# Fitting a nanobody to a bacterial nucleotidyl transferase domain

A leucine sits near the start of a helix in this target, with phenylalanines close by, forming a hydrophobic patch beside a β-strand. The target is a bacterial polymerase nucleotidyl transferase domain-containing protein, possibly just one domain of it, and the binder is a nanobody. Every structure and binding effect described here was computed, and however plausible, none was measured.

Target sequence: MPRLEKREEILEKLGELKPLLKQEYGVVKLGLFGSVAWGDNTEDSDVDILIEVQRPKFTLFDFVGLKQFLEEKLNCKVDLVMERAIKPRLRKSIFSEVIYV

Starting nanobody: QVQLVESGGGLVQPGGSLRLSCAASRSIDDFQLVGWYRQAPGKERESVASHFSYDGTDYADSVKGRFTISRDNAKNTVYLQMNSLKPEDTAVYYCTTVELFSGALSWGQGTQVTVSS

A model of the two together, with the target as the first chain:
């Protein structure tokens, strides 16, 4: 099974969704990381998505809604991560592997 | 997933104070977001306080200035300090977490807060 086909499929969908995500959720950075990004995923691997949001009121409910929306559109489990929620000591490592759309 | 247990609810008079506690079954350092929701009878759930790790707290406009979310990492506990309570604050209050990386959501069983004369 070509693992890069899943990566490219996800990246294409994220690129198509980015304008809507900016409009509805204030998403200003959107990227793929983790096993799907580097092609070492399994068939059941979750999709790791990094976001940064610039919006005055972005609540827990908005986060949950965004995660669920992405899972519906991508038809897979999504591990949604806010960039600013990452421990400082982990940021360099994680940001170096992100594929932004 | 993580187990969350809320406590500290009760009956209080208008103008009074309560502190809600949410004990987590594991380290709250592993959460990208912790928060409190409430649901009053006949109403939809509403976000009360959302705390993003490493900066950023959002409060509902109706509670801003009166409620304060805080955490004690050593005790794996999240708090909601509620001051100047009003009858419209009457609801079941739920603690909510989002795990870092997995994004897994957890809710507790809720604790009843009743503000009445």

Residues are numbered sequentially along each chain, without an antibody numbering scheme. In the starting model, the leucine, target L60, was surrounded by binder L33, Y37, S50 and T96. Binder Q32 reached the target's strand, F101 lay against target F33, L90 and I94, and D61 formed a salt bridge with target K57. Each design was built from, and compared with, the best one so far, called the reference.

## Design 1: S50N

S50N left predicted affinity about where it was. The CDR2 serine had rested against target T59 and L60 and hydrogen-bonded to the L60 backbone, whereas asparagine only grazed them. Binder Y37 picked up a bond to that backbone, which may have compensated. The starting design remained the reference.

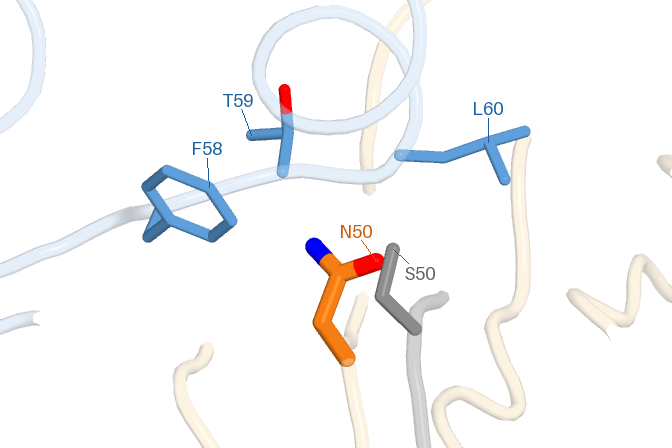
S50N beside target F58, T59 and L60, with the old side chain in gray, the new one in orange and target residues in blue. Throughout, dashed lines are the polar contacts of just the one model drawn; some don't hold up in repeat predictions, and the text doesn't count them.

## Design 2: L33T

With L33T, the modelled interaction got weaker. The CDR1 leucine had lain against target L60, and the threonine variant could not be placed reliably on the target. Threonine brings a hydroxyl and a branch next to the backbone, either of which may fit poorly beside a hydrophobic patch. It was not kept.

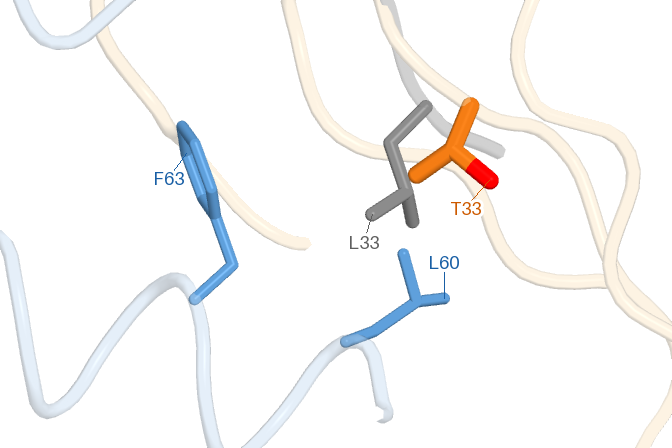
L33T with target L60 and F63.

## Design 3: Q32L

Q32L brought a large fall in predicted affinity and was discarded. The CDR1 glutamine had touched target F63 and A85 while hydrogen-bonding to the backbone of L80 and M82. A side-chain amide can both donate and accept hydrogen bonds, which suits an exposed strand edge. Leucine can do neither, a likely reason why no dependable binding position emerged.

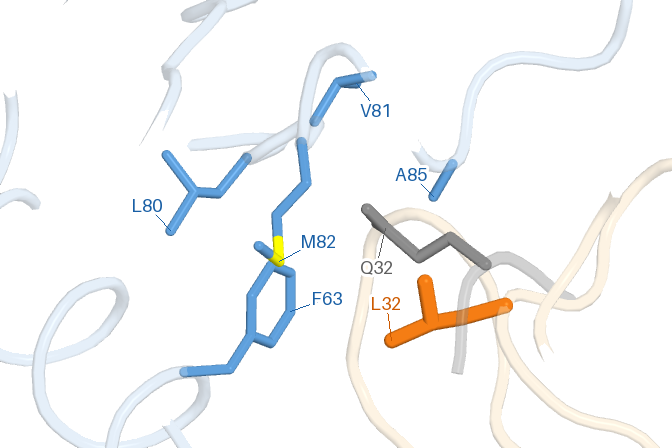
Q32L with target F63, L80, V81, M82 and A85.

## Design 4: Y54V

The modelled interaction was essentially unchanged by Y54V. The CDR2 tyrosine had leaned on target K87 and P88. Valine met R84 and A85 instead, and binder S53 gained a hydrogen bond to the A85 backbone. The ring therefore seemed dispensable, but the reference stayed as it was.

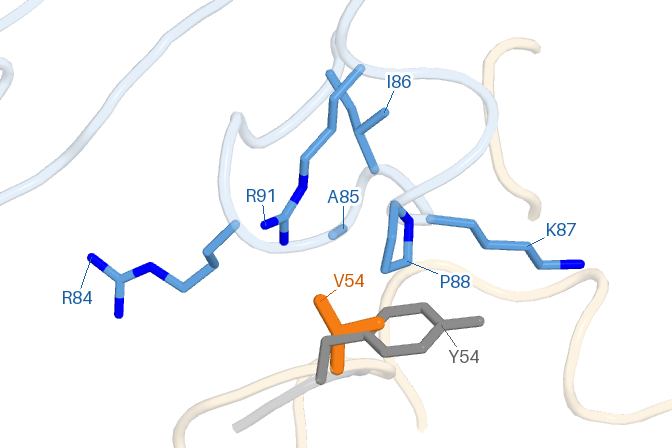
Y54V beside the target stretch from R84 to P88, and R91.

## Design 5: D29Q/F52D/S102H

Predicted affinity fell with D29Q/F52D/S102H, and the set was dropped. Binder D29 and S102 had only brushed target K87 and D79, while F52 had sat against the hydrophobic F58 and M82. The variant's placement was uncertain. Putting a charge where that ring had been is a plausible cause, though the substitutions were not tested separately.

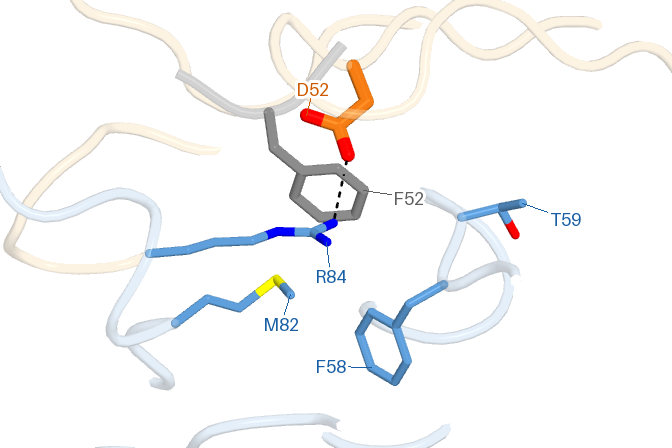
F52D with target F58, T59, M82 and R84.

## Design 6: L100F

L100F made no appreciable difference to predicted affinity. The CDR3 leucine had touched target A85, and phenylalanine extended the contact to I86. Binder F101 also reached target V81, while Q32 lost touch with A85. There appeared to be room for a ring but no net reward, and leucine stayed.

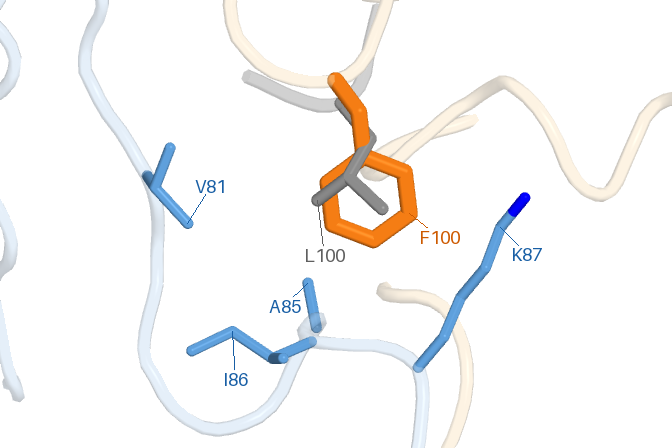
L100F with target V81, A85, I86 and K87.

## Design 7: D55S

Predicted affinity rose with D55S. The CDR2 aspartate had made no lasting contact, whereas serine lay against target R84 and hydrogen-bonded to it. Binder D30 also gained a salt bridge with target K87, and F52 reached F63, although a little packing was lost elsewhere. Aspartate might seem the natural partner for arginine, but the small neutral residue may have let the loop settle closer. This design became the reference.

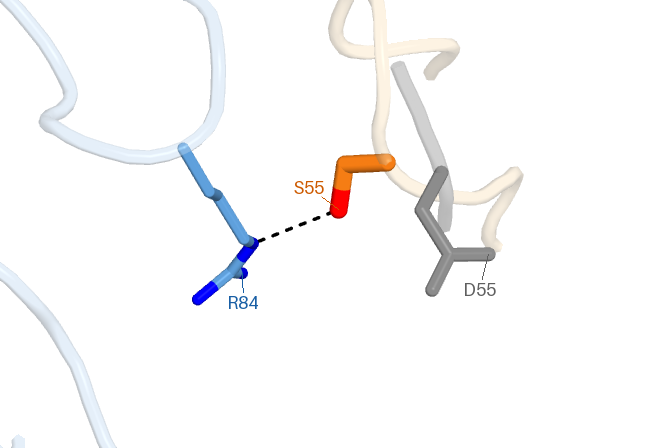
D55S beside target R84.

## Design 8: S53T

S53T weakened the modelled interaction and was not retained. The CDR2 serine had skimmed target R84 and A85, and threonine held no stable contact. Binder D30 lost its salt bridge, and S50 and F52 lost contact with target T59 and F63, respectively. The extra methyl group may have shifted the loop in this particular design.

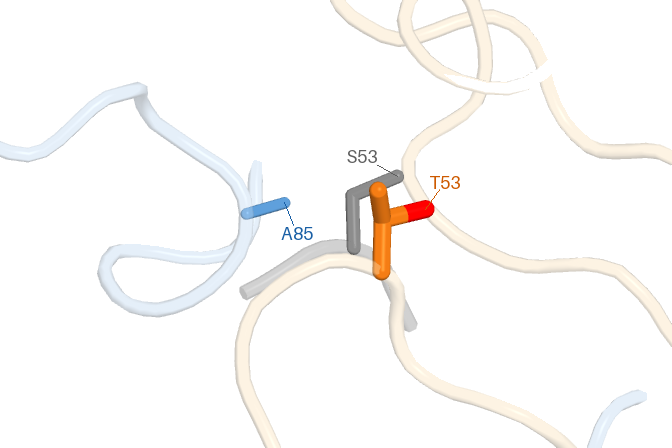
S53T beside target A85.

## Design 9: V98I

On adding V98I, predicted affinity fell. The CDR3 valine had touched target F63, and isoleucine reached L60 as well. However, the binder's framework residues R45 and S47 lost contact with target F61, and S47 with T59. A local gain may have come at the cost of the fit elsewhere, and valine remained in the reference.

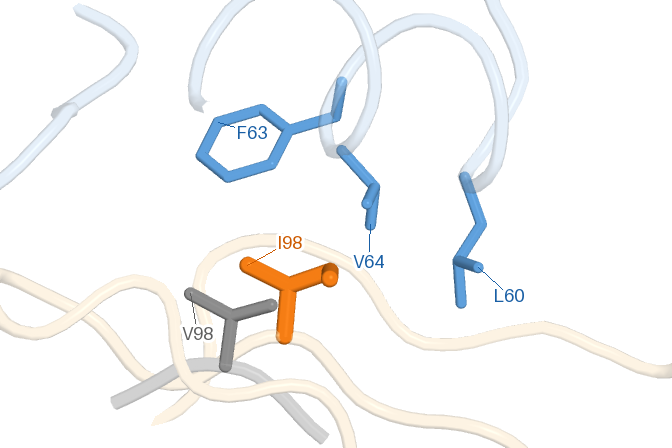
V98I with target L60, F63 and V64.

## Design 10: Q32I

The modelled interaction became much weaker with Q32I, which was rejected. Like leucine before it, isoleucine could not supply glutamine's hydrogen bonds to the backbone of target L80 and M82, and no convincing complex formed. The agreement suggests that this position needs a polar group, despite its hydrophobic neighbours.

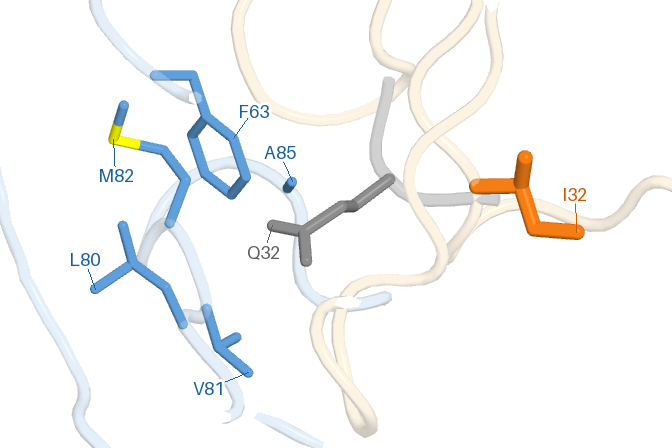
Q32I laid onto the earlier design's pose, with target F63, L80, V81, M82 and A85.

## Design 11: L100R

L100R lowered predicted affinity. In this reference, the leucine had rested on target I86. Arginine instead hydrogen-bonded to the A85 backbone and lay along K87, while binder D30 lost its salt bridge to that lysine. Since phenylalanine had been tolerated, a positive charge beside the lysine is a likelier problem than bulk. The substitution was set aside.

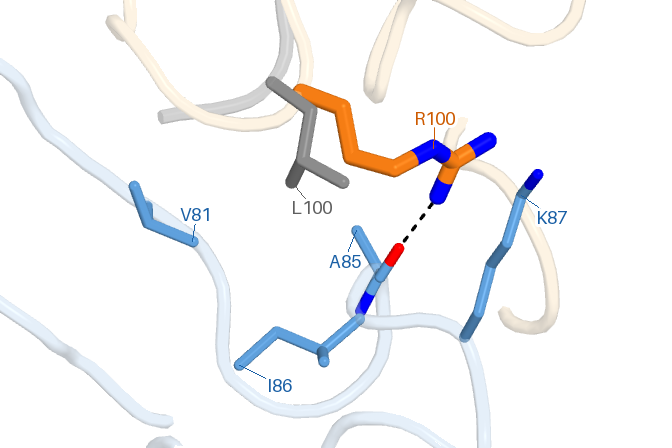
L100R with target V81, A85, I86 and K87.

## Design 12: S50L/D58Y/L100F

A steep drop in predicted affinity followed S50L/D58Y/L100F, and no reliable pose was found. Binder S50 and D58 had hydrogen-bonded to the backbone of target L60 and F58, respectively, while L100 had touched I86. L100F alone had been neutral in the starting design, so suspicion falls on the larger side chains in CDR2, without singling out either. None was carried forward.

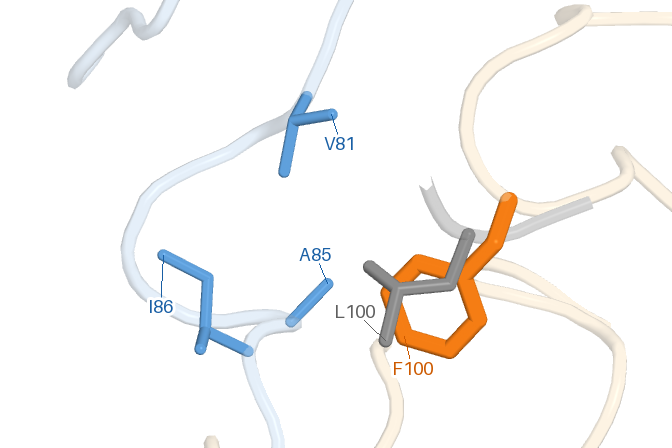
L100F, one substitution of this set, with target V81, A85 and I86.

## Design 13: L33A

With L33A, predicted affinity rose sharply. Leucine had touched target L60 and F63, and alanine kept only L60. Binder F52 and V98 now reached L60 too, and the backbone of F101 hydrogen-bonded to that of target L80, although the D30 salt bridge was lost.

Trimming the side chain probably let the target's leucine sit deeper among the binder's loops. Threonine, also smaller than leucine, had lowered predicted affinity, so being nonpolar or unbranched may matter along with being small. L33A joined D55S in the reference.

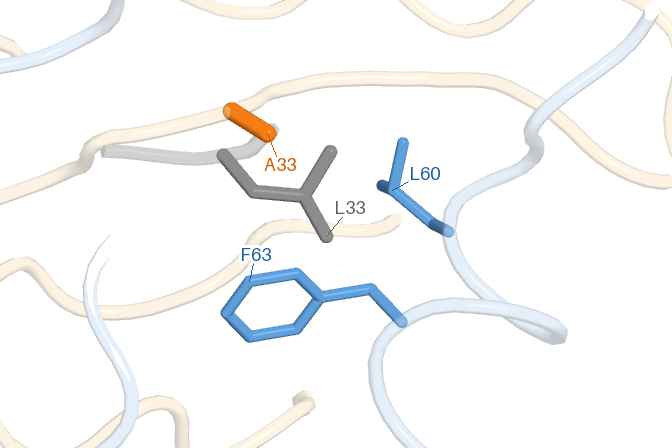
L33A with target L60 and F63.

## Design 14: Y54G/V98I/L105Q

The modelled interaction got stronger with Y54G/V98I/L105Q. Glycine gave up the tyrosine's contacts along target A85 to P88 and only grazed R84. Isoleucine kept valine's contacts with target L60 and F63, while glutamine retained V64 but released L60. Binder Y37 gained hydrogen bonds to target T59 and the F61 backbone, although R45 and S47 lost touch with F61.

No single substitution can take the credit. V98I alone had lowered predicted affinity while L33 was present, so either its surroundings now suited it or its partners outweighed its cost. All three entered the reference.

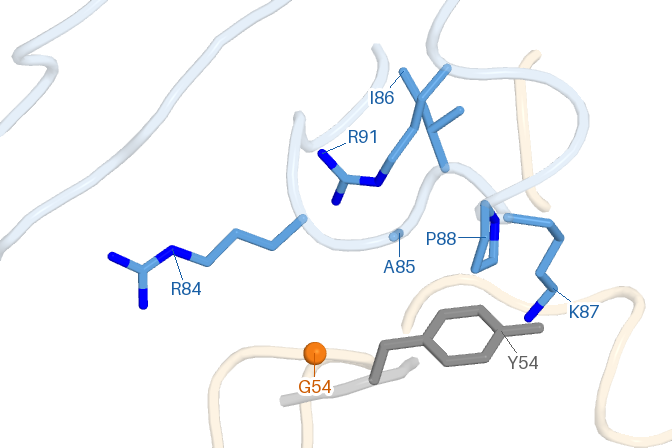
Y54G beside the target stretch from R84 to P88, and R91.

## Design 15: V34P

V34P made the modelled interaction far weaker, leaving the binder without a well-defined position. The CDR1 valine had hardly touched target L60, so lost contacts explain little. Proline restricts the backbone and removes its NH, and it may have distorted the segment carrying binder Q32 and A33. It was discarded.

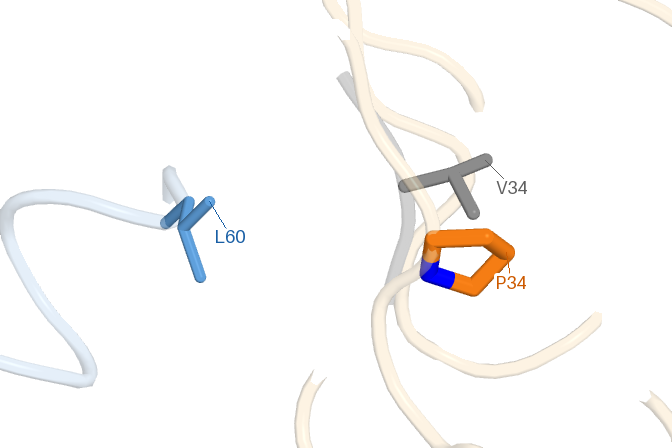
V34P beside target L60.

## Design 16: D29M/G54K/G103R

Predicted affinity fell steeply with D29M/G54K/G103R, and the complex could not be modelled with confidence. The original residues had made only glancing contacts: binder D29 with target K87, G54 with R84, and G103 with F63, K67 and L80. Each substitution made the binder more positive near a basic target residue, so repulsion or crowding could be responsible. The reference was unchanged.

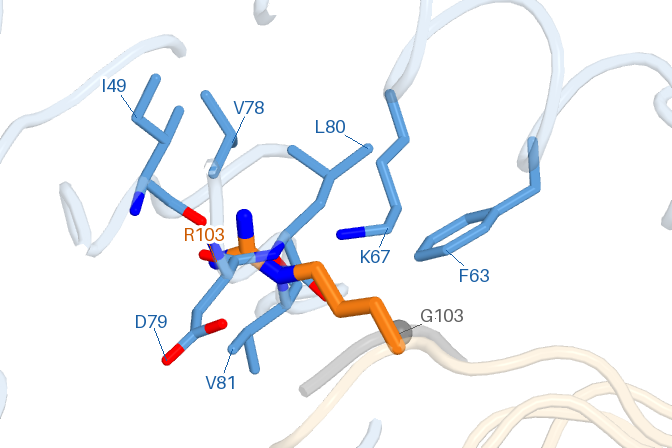
G103R laid onto the earlier design's pose, with target residues including F63, K67, D79 and L80.

## Design 17: G35D/S50F/S102R

G35D/S50F/S102R reduced predicted affinity. Binder G35 and S50 had lain lightly against the region around target L60. Now aspartate touched L60 and bonded to its backbone, and phenylalanine met K57 and T59. Arginine exchanged the backbone bond from binder S102 to target K67 for one to D79, adding salt bridges with D46, D48 and D79.

Meanwhile, binder Y37 lost its hydrogen bonds and F52 left target L60. Disturbance around the leucine may have outweighed the new charge pairs, though the separate effects are unknown. The set was not kept.

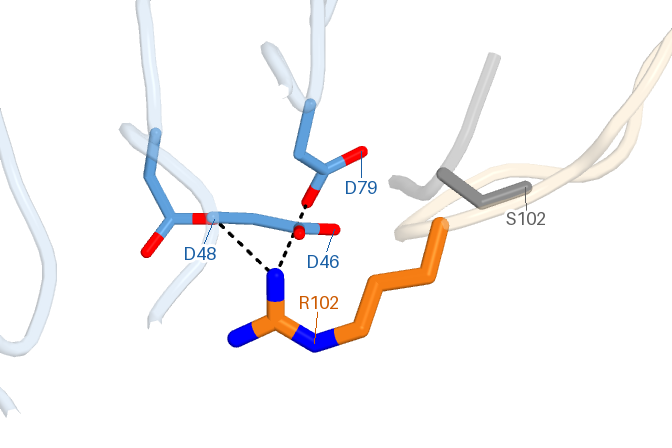
S102R with target D46, D48 and D79.

## Design 18: S53T/G54Y/G103S

The modelled interaction held about level with S53T/G54Y/G103S. Threonine touched target A85 as serine had, and tyrosine spread over R84, A85 and P88. The new CDR3 serine lay against target F63 and L80, hydrogen-bonding to K67 and the L80 backbone. Against this, binder F101 and D58 lost their bonds to the target backbone, and T96 left L60. Gains and losses may have cancelled, and the reference stood.

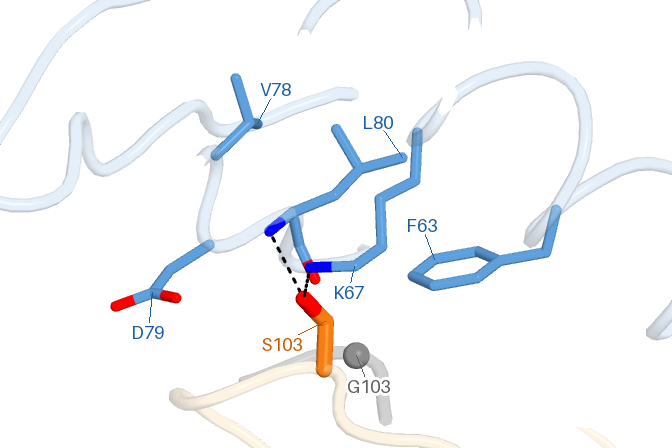
G103S with target F63, K67, V78, D79 and L80.

## Design 19: T97P

T97P caused a large loss of predicted affinity and was dropped. The CDR3 threonine had scarcely met target L60, and proline made no persistent contact. Yet hydrogen bonds vanished between binder Y37 and target T59, D58 and the K57 backbone, and F101 and the L80 backbone. Proline probably altered the base of CDR3 and with it the binder's seating.

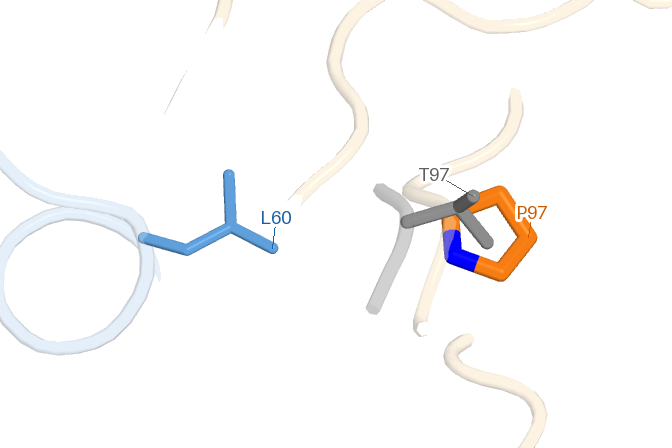
T97P beside target L60.

## The final design

The best overall was design 14, carrying L33A/Y54G/D55S/V98I/L105Q. Its predicted affinity was far above that of the start, and its interface was modelled with confidence.

Final nanobody: QVQLVESGGGLVQPGGSLRLSCAASRSIDDFQAVGWYRQAPGKERESVASHFSGSGTDYADSVKGRFTISRDNAKNTVYLQMNSLKPEDTAVYYCTTIELFSGAQSWGQGTQVTVSS

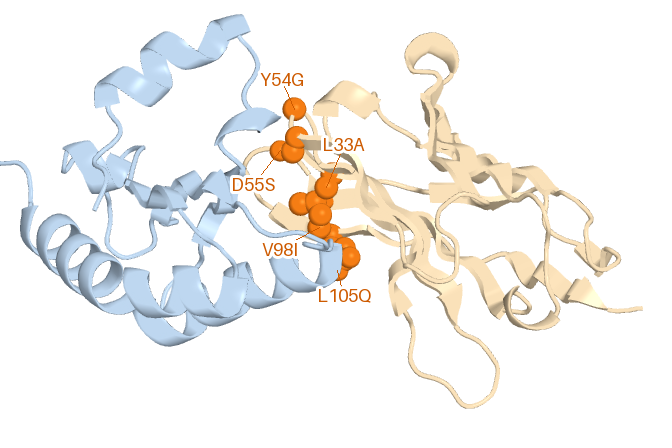
The final complex, with the target in pale blue, the binder in pale orange and side chains that differ from the start as orange spheres.

## What this target wants

The predictions favored a close, largely hydrophobic fit around target L60 and F63. That meant a small alanine at binder position 33, with F52, T96 and I98 around it. Binder Y37 and W107 covered target F61, and F101 lay against V81, L90 and I94.

They also favored polar groups aimed at the target's backbone. Glutamine at binder position 32 bonded to target L80 and M82, and neither hydrophobic replacement was tolerated. The F101 backbone paired with target L80, Y37 bonded to T59 and the F61 backbone, and binder D58 and D61 engaged K57.

At the rim, binder position 54 was permissive, and position 100 accepted leucine or phenylalanine. Serine was preferred to aspartate at 55, although its bond to target R84 did not persist in the final model.

The predictions argued against proline at binder positions 34 and 97, threonine at 33 and arginine at 100. Less certainly, since these came in combinations, they disfavored a charge at 52, bulky hydrophobic residues at 50, and added positive charge near target K67, R84 and K87. New contacts did not reliably raise predicted affinity, and the largest single step came from making a side chain smaller.